Side-Chain Substitutions in a Minibinder for Acyl Dehydratase

The target is acyl dehydratase.

Target sequence: MFESVVAANRAALAAFGLDADGTDERETTDRIEADEDLPEWDTETTASAPDDVSVGDRFEFSKTISDGDVREFAAASGDTNPLHLDDEFAEKTRFQGRIAHGTLVGGLISAALARVPGLVIYLSQDLEFHNPVRIGEHLTASCEIIEDLGNNQYRLSTPVHNEDGETVIEGEAVILIDEQPE

Starting binder sequence: SEEERLERLRRRAEEVVERAEEIIRRLSEEYGMDVDAEIERAEHGGWVYVLIIVTVRTENSEAFRRALRREMRELFDEYRDINSQLEIYQD

All structures and effects on binding described here are computer predictions, not laboratory measurements.

Step 1. The starting binder, our first template, receives Val48Phe/Glu87Pro. Val48, on strand 2, makes no lasting contact with the target, while Glu87, on strand 3, rests against target Phe129. By the model, the variant is far less likely to bind, and it is discarded. It cannot be placed on the target with any confidence. Proline lacks a backbone NH and probably disturbs strand 3, which pairs with target residues 123 to 129, although Phe48 may also contribute.

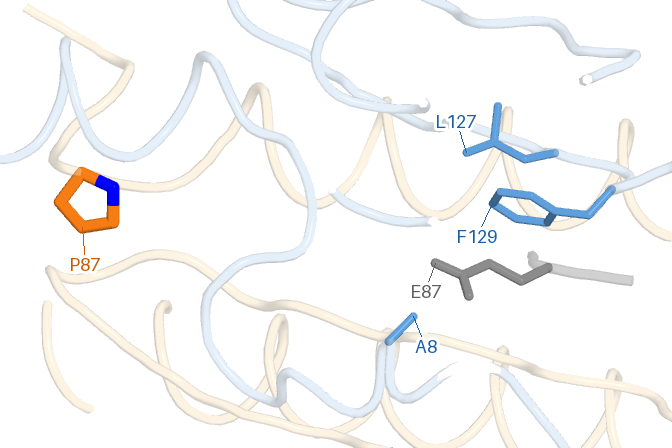
Glu87Pro, overlaid on the template's pose near target Ala8, Leu127 and Phe129, with the old side chain gray, the new one orange and target residues blue. Here and below, any dashes link polar atoms that lie close in one sampled model; only those that persist from model to model count as bonds in the text.

Step 2. His44Thr alters a strand 1 residue that has no consistent partner on the target. The predicted likelihood of binding hardly moves, so the template stands. The binder shifts, bringing its Glu38 against target Phe2, but Thr44 finds no partner either, which may explain the lack of effect.

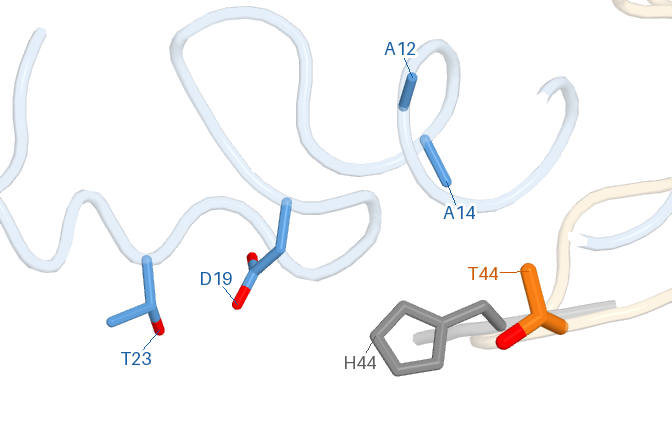
His44Thr, shown with target Ala12, Ala14, Asp19 and Thr23.

Step 3. Ile53Thr/Ile82Val shortens two side chains. Ile53, on strand 2, does not engage the target, and loop residue Ile82 only grazes target Leu123. The model finds this variant more likely to bind, and it becomes the template. The binder settles differently, yet Thr53 gains no firm contact at this stage and Val82 still grazes Leu123. These contacts do not explain the gain.

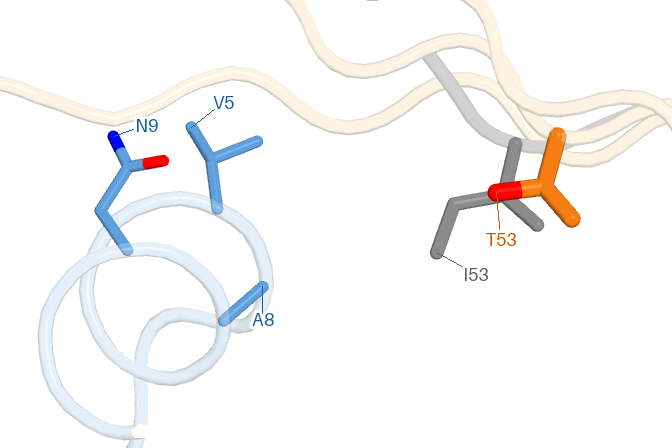
Ile53Thr, shown with target Val5, Ala8 and Asn9.

Step 4. Next comes Leu51Ala/Leu86Gln. Leu51, on strand 2, brushes target Ser4; Leu86, on strand 3, lies against target Asp126 and forms backbone hydrogen bonds with Gln125 and Leu127. Binding is predicted to be more likely, and both substitutions are kept. Gln86 preserves those contacts and adds a hydrogen bond to Asp126. Ala51 lightly touches target Leu13, and binder Tyr49 meets target Leu18. An amide plausibly suits the neighboring carboxylate better than a hydrocarbon does, though the two substitutions are not tested separately.

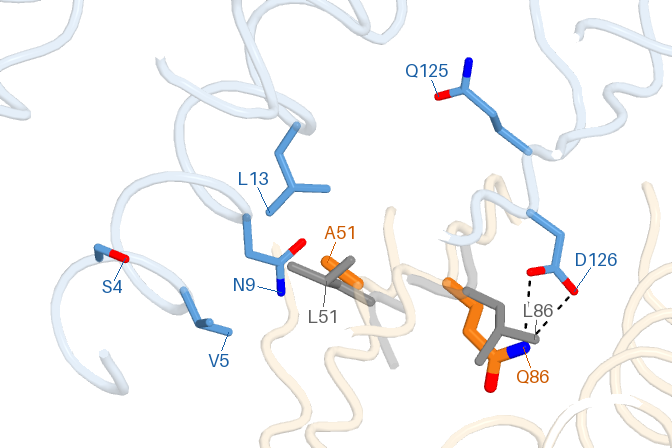
Leu51Ala/Leu86Gln, with target residues including Ser4, Leu13, Gln125 and Asp126.

Step 5. Ser84Val/Gln86Phe changes two strand 3 residues. Ser84 pairs through its backbone with target Leu123 and Gln125, and Gln86 hydrogen-bonds to target Asp126. The model judges the result far less likely to bind, and the template is retained. Backbone pairing survives, but the binder moves and its Tyr49 leaves target Leu18. Phe86 cannot hydrogen-bond to Asp126, which now forms a salt bridge with binder Arg69. A nonpolar ring against this acid may be costly, as may valine at 84.

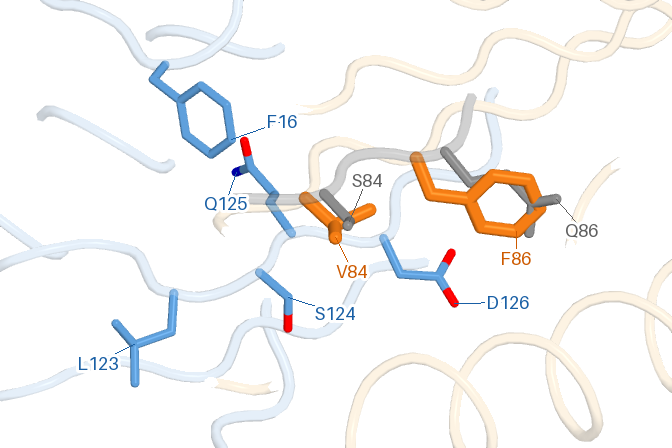
Ser84Val/Gln86Phe, beside target Phe16 and Leu123 through Asp126.

Step 6. Arg69Ala/Met72Gln falls on helix 2, where Arg69 forms salt bridges with target Glu128 and Glu170, and Met72 just reaches target Asp126. The pair is dropped, since binding becomes far less likely in the model. Ala69 only skims Asp126, Gln72 has no stable contact, and the binder repositions. Removing a positive charge from this acidic patch is a likely cause, although Met72Gln may share the blame.

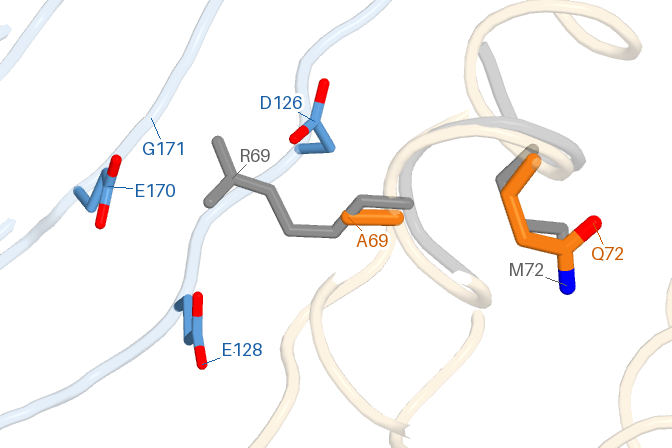
Arg69Ala/Met72Gln, with target Asp126, Glu128 and Glu170.

Step 7. Glu87Leu replaces the strand 3 glutamate that lies on target Phe129. By the model, the variant is more likely to bind, and it takes over as the template. Leu87 contacts both Leu127 and Phe129 of the target, and binder Asn83 gains a hydrogen bond to the backbone of target Tyr122. Here one substitution accounts for the gain, probably because leucine suits two hydrophobic neighbors better than a charged group does.

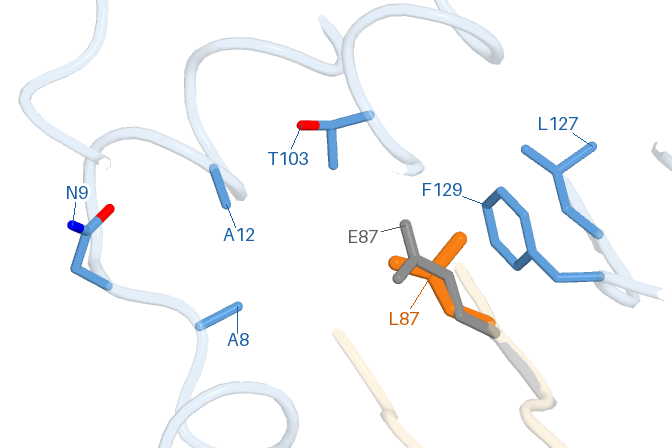
Glu87Leu, with target residues including Ala8, Ala12, Leu127 and Phe129.

Step 8. Glu38Arg reverses the charge of a strand 1 residue in marginal contact with target Val6. The model sees binding as about equally likely, and the substitution is not adopted. Arg38 holds no contact with the target, suggesting that charge matters little here.

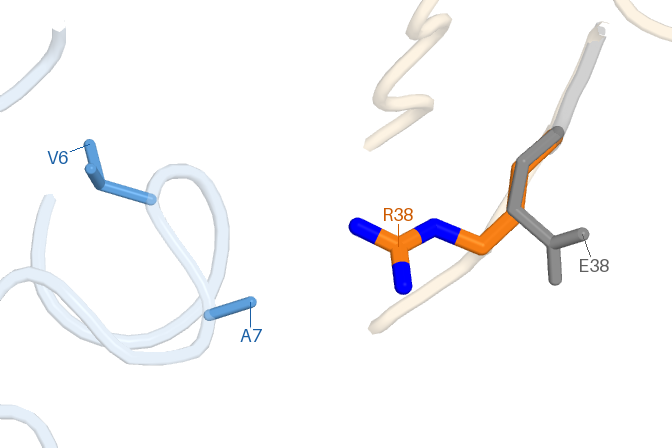
Glu38Arg, shown with target Val6 and Ala7.

Step 9. Ile88Tyr/Gln90Tyr puts two rings on strand 3. Ile88 pairs with the backbone of target Leu127 and Phe129 and leans on Glu128; Gln90 grazes target Arg94 and Phe129. Predicted binding is about as likely as before, leaving the template unchanged. Tyr88 keeps the old contacts, while Tyr90 hydrogen-bonds to Glu128 and makes a backbone hydrogen bond to Arg94. Binder Arg65 gains a salt bridge to target Asp126, but binder Arg69 loses its bridge to Glu128, so gains and losses may cancel.

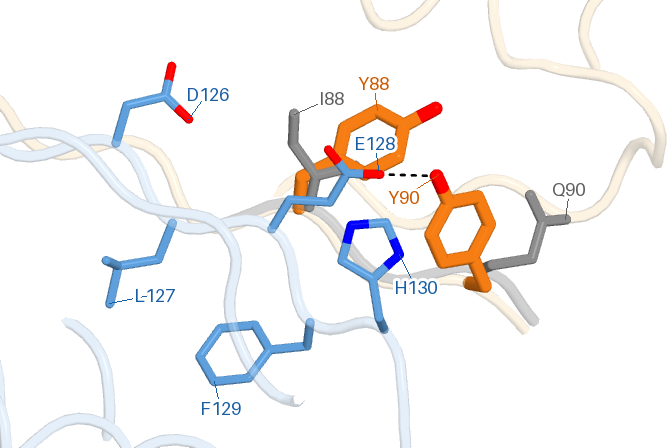
Ile88Tyr/Gln90Tyr, alongside target Asp126 through His130.

Step 10. Ile88Leu exchanges the residue resting on target Glu128 for its isomer. The variant is neither appreciably more nor less likely to bind, by the model, and Ile88 stays. Despite a shift in the binder's placement, Leu88 makes the same backbone bonds and still rests on Glu128. The exact shape of this side chain seems unimportant.

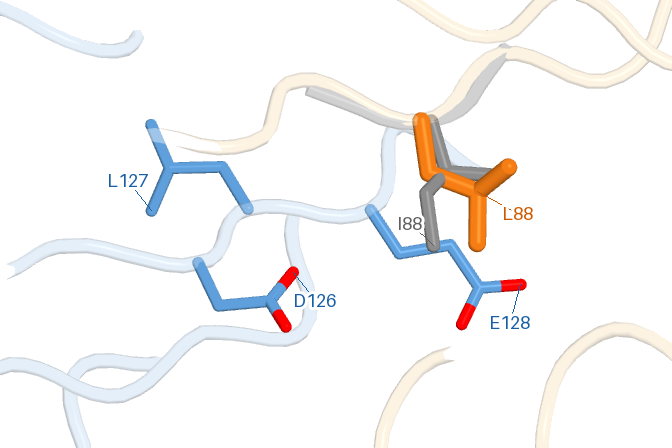
Ile88Leu, alongside target Asp126, Leu127 and Glu128.

Step 11. Asn83Pro alters the start of strand 3, where Asn83 hydrogen-bonds to the backbone of target Tyr122. The computed chance of binding holds steady, and the template keeps asparagine. Pro83 trades the hydrogen bond for contact with target Leu123. Proline is presumably tolerated because it precedes the paired stretch of backbone, whereas position 87 lies within it.

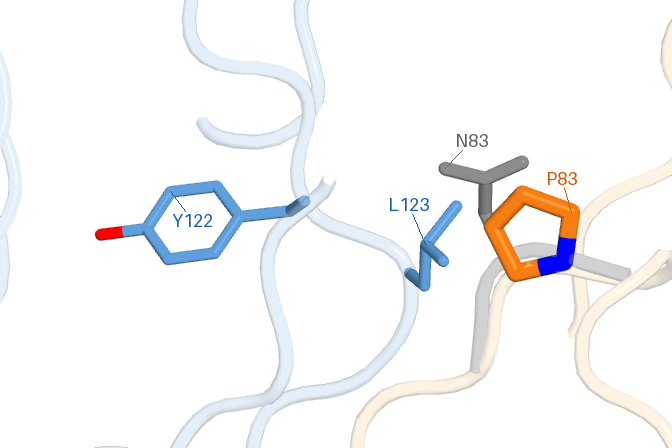
Asn83Pro, next to target Tyr122 and Leu123.

Step 12. Ala42Tyr/Arg73Asn combines changes on strand 1 and helix 2. Ala42 touches target Leu13; Arg73 forms a salt bridge with target Glu172 while lying against the like-charged target Arg155. The model rates the variant less likely to bind, and it is set aside. Tyr42 still touches Leu13, Asn73 hydrogen-bonds to target Asp126, and the binder shifts, parting its Gln85 from target Phe16. Either the lost salt bridge or the added bulk at 42 could be responsible.

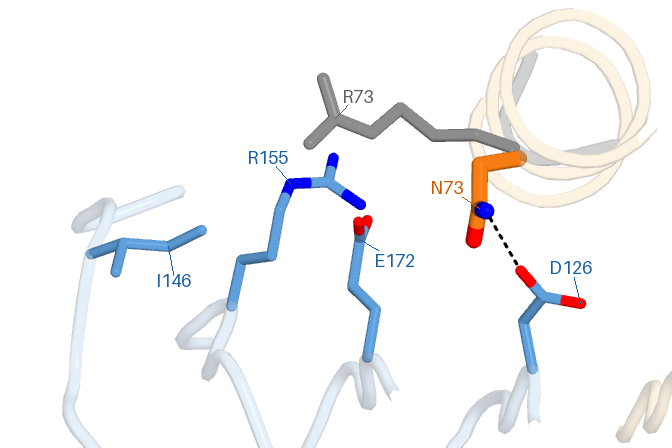
Arg73Asn, with target Asp126, Ile146, Arg155 and Glu172.

Step 13. In Glu40Leu/Gln86Thr, the strand 1 glutamate being replaced brushes target Asn9 and Arg10, and the glutamine bonds to target Asp126. Binding is far less likely according to the model, so neither substitution is kept. Leu40 reaches target Leu13, while Thr86 retains the backbone pairing but loses Asp126. Threonine, though polar, may be too short to replace glutamine. This reading agrees with steps 4 and 5, but an effect of Leu40 cannot be excluded.

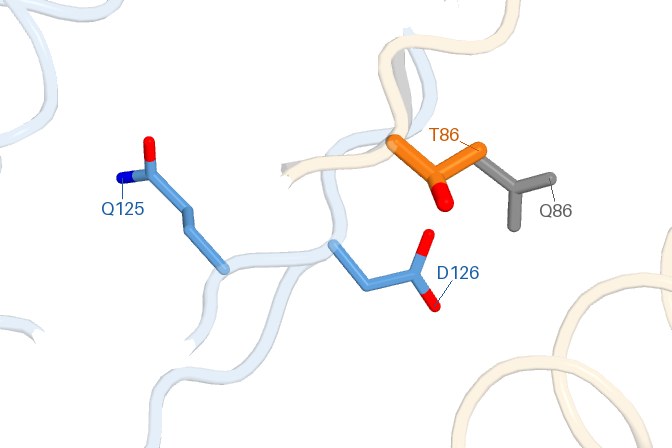
Gln86Thr, next to target Gln125 and Asp126.

Step 14. Leu87Ile/Ile88Asn changes neighbors on strand 3, the first lying on target Leu127 and Phe129 and the second on target Glu128. The template remains, because the variant is predicted to be less likely to bind. Both new residues keep the same partners, so the contacts give no explanation. Isoleucine may fit less snugly at 87, or asparagine, a poor strand former, may weaken the strand.

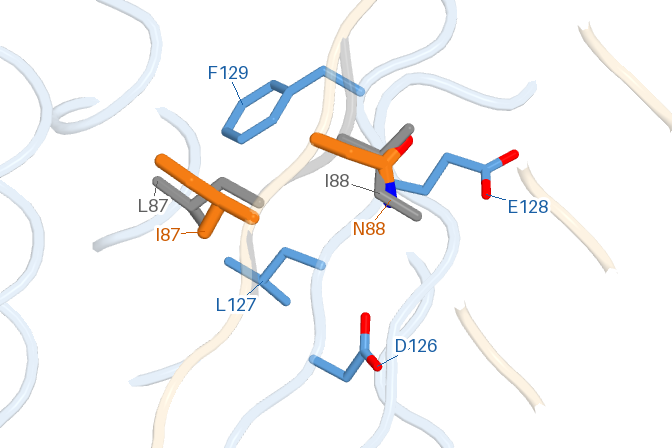
Leu87Ile/Ile88Asn, alongside target Asp126 through Phe129.

Step 15. The next pair is Gln85Tyr/Asp91Ala. Gln85, on strand 3, contacts target Phe16 and hydrogen-bonds to target Gln125, while the terminal Asp91 forms a salt bridge with target Arg94. By the model, binding is less likely, and the pair is rejected. Tyr85 lies against target Ala12, Phe16 and Gln125 without the hydrogen bond, binder Tyr49 loses contact with Phe16, and Ala91 scarcely reaches Arg94. The new packing apparently fails to make up for the lost polar interactions.

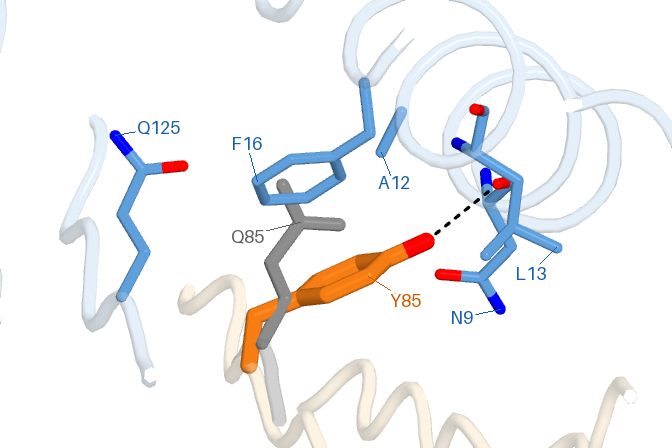
Gln85Tyr, with target residues including Ala12, Phe16 and Gln125.

Step 16. Arg57His/Phe76Leu replaces a loop arginine that skims target Glu3 and a helix 2 phenylalanine that sits on target Ser124. This variant comes out less likely to bind in the model and is not carried forward. Neither new residue maintains a target contact, though binder Arg69 gains a salt bridge to target Asp126. Leucine may be too small to reach Ser124, but the loop change could also matter.

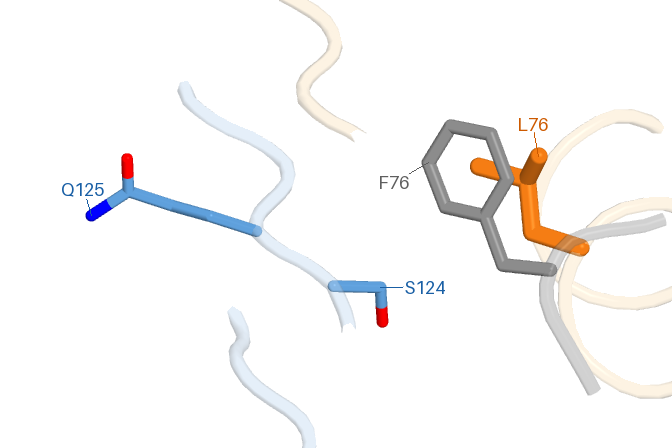
Phe76Leu, shown with target Ser124 and Gln125.

Step 17. Glu40Gly removes the strand 1 side chain that lightly touches target Asn9 and Arg10. The modelled likelihood of binding is essentially unchanged, and the template is kept. Gly40 has no persistent contact, suggesting that the glutamate contributes little and that its removal alone does not explain step 13.

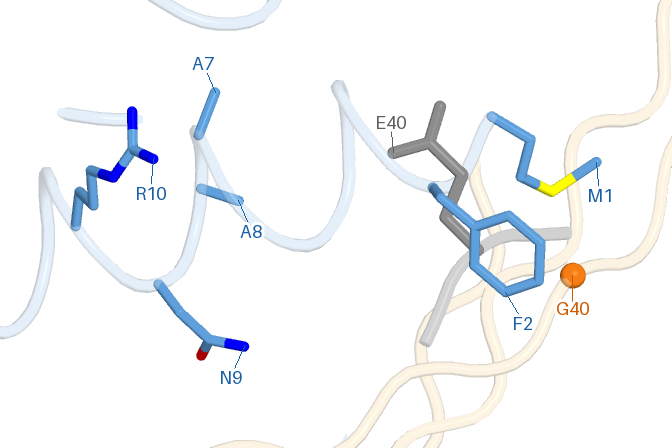
Glu40Gly, with target residues including Phe2, Asn9 and Arg10.

Step 18. Phe76Tyr/Tyr89Arg alters two aromatic residues: Phe76, over target Ser124, and Tyr89, on strand 3 against target Phe129. The model makes binding far less likely, and the variant is discarded. Tyr76 only brushes Ser124, Arg89 has no stable partner, and binder Asp91 loses its salt bridge to target Arg94. New contacts by binder Thr53 and Arg69 do not compensate. Lost aromatic packing is a plausible cause, at either position or both.

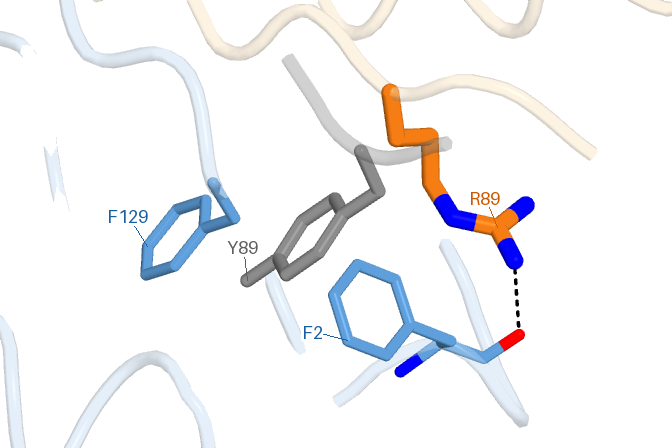
Tyr89Arg, shown with target Phe2 and Phe129.

The best design is the template from step 7, which carries Leu51Ala/Ile53Thr/Ile82Val/Leu86Gln/Glu87Leu. By the model, it is far more likely to bind than the starting binder, and its interface is predicted with confidence.

Final binder sequence: SEEERLERLRRRAEEVVERAEEIIRRLSEEYGMDVDAEIERAEHGGWVYVAITVTVRTENSEAFRRALRREMRELFDEYRDVNSQQLIYQD

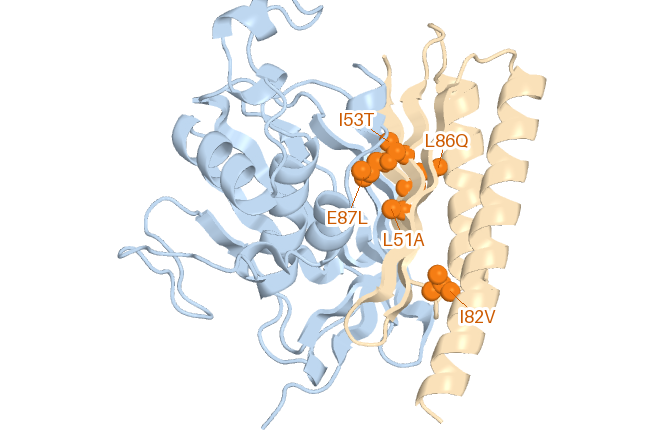
The whole final complex, with the target pale blue, the binder pale orange and side chains that differ from the start as orange spheres.

The predictions favor a binder whose strand 3 pairs, through residues 84, 86 and 88, with the target backbone from Leu123 to Phe129. The clearest side-chain preference is for leucine at 87, against target Leu127 and Phe129. Evidence from paired substitutions supports glutamine at 86 and 85, hydrogen-bonding to target Asp126 and Gln125 respectively, along with serine at 84, an aromatic ring at 89 for target Phe129, and aspartate at 91 for target Arg94. Position 88 accepts several bulky side chains.

On helix 2, again judging from paired substitutions, the model favors arginines at 69 and 73 facing target Glu128, Glu170 and Glu172, and phenylalanine at 76 over target Ser124. The single substitutions at binder positions 38, 40, 44 and 83 make little difference. The predictions argue against proline within the paired stretch, nonpolar or short side chains at 86, removal of the positive charges facing the acidic patch, and loss of the aromatic contacts at 76 and 89.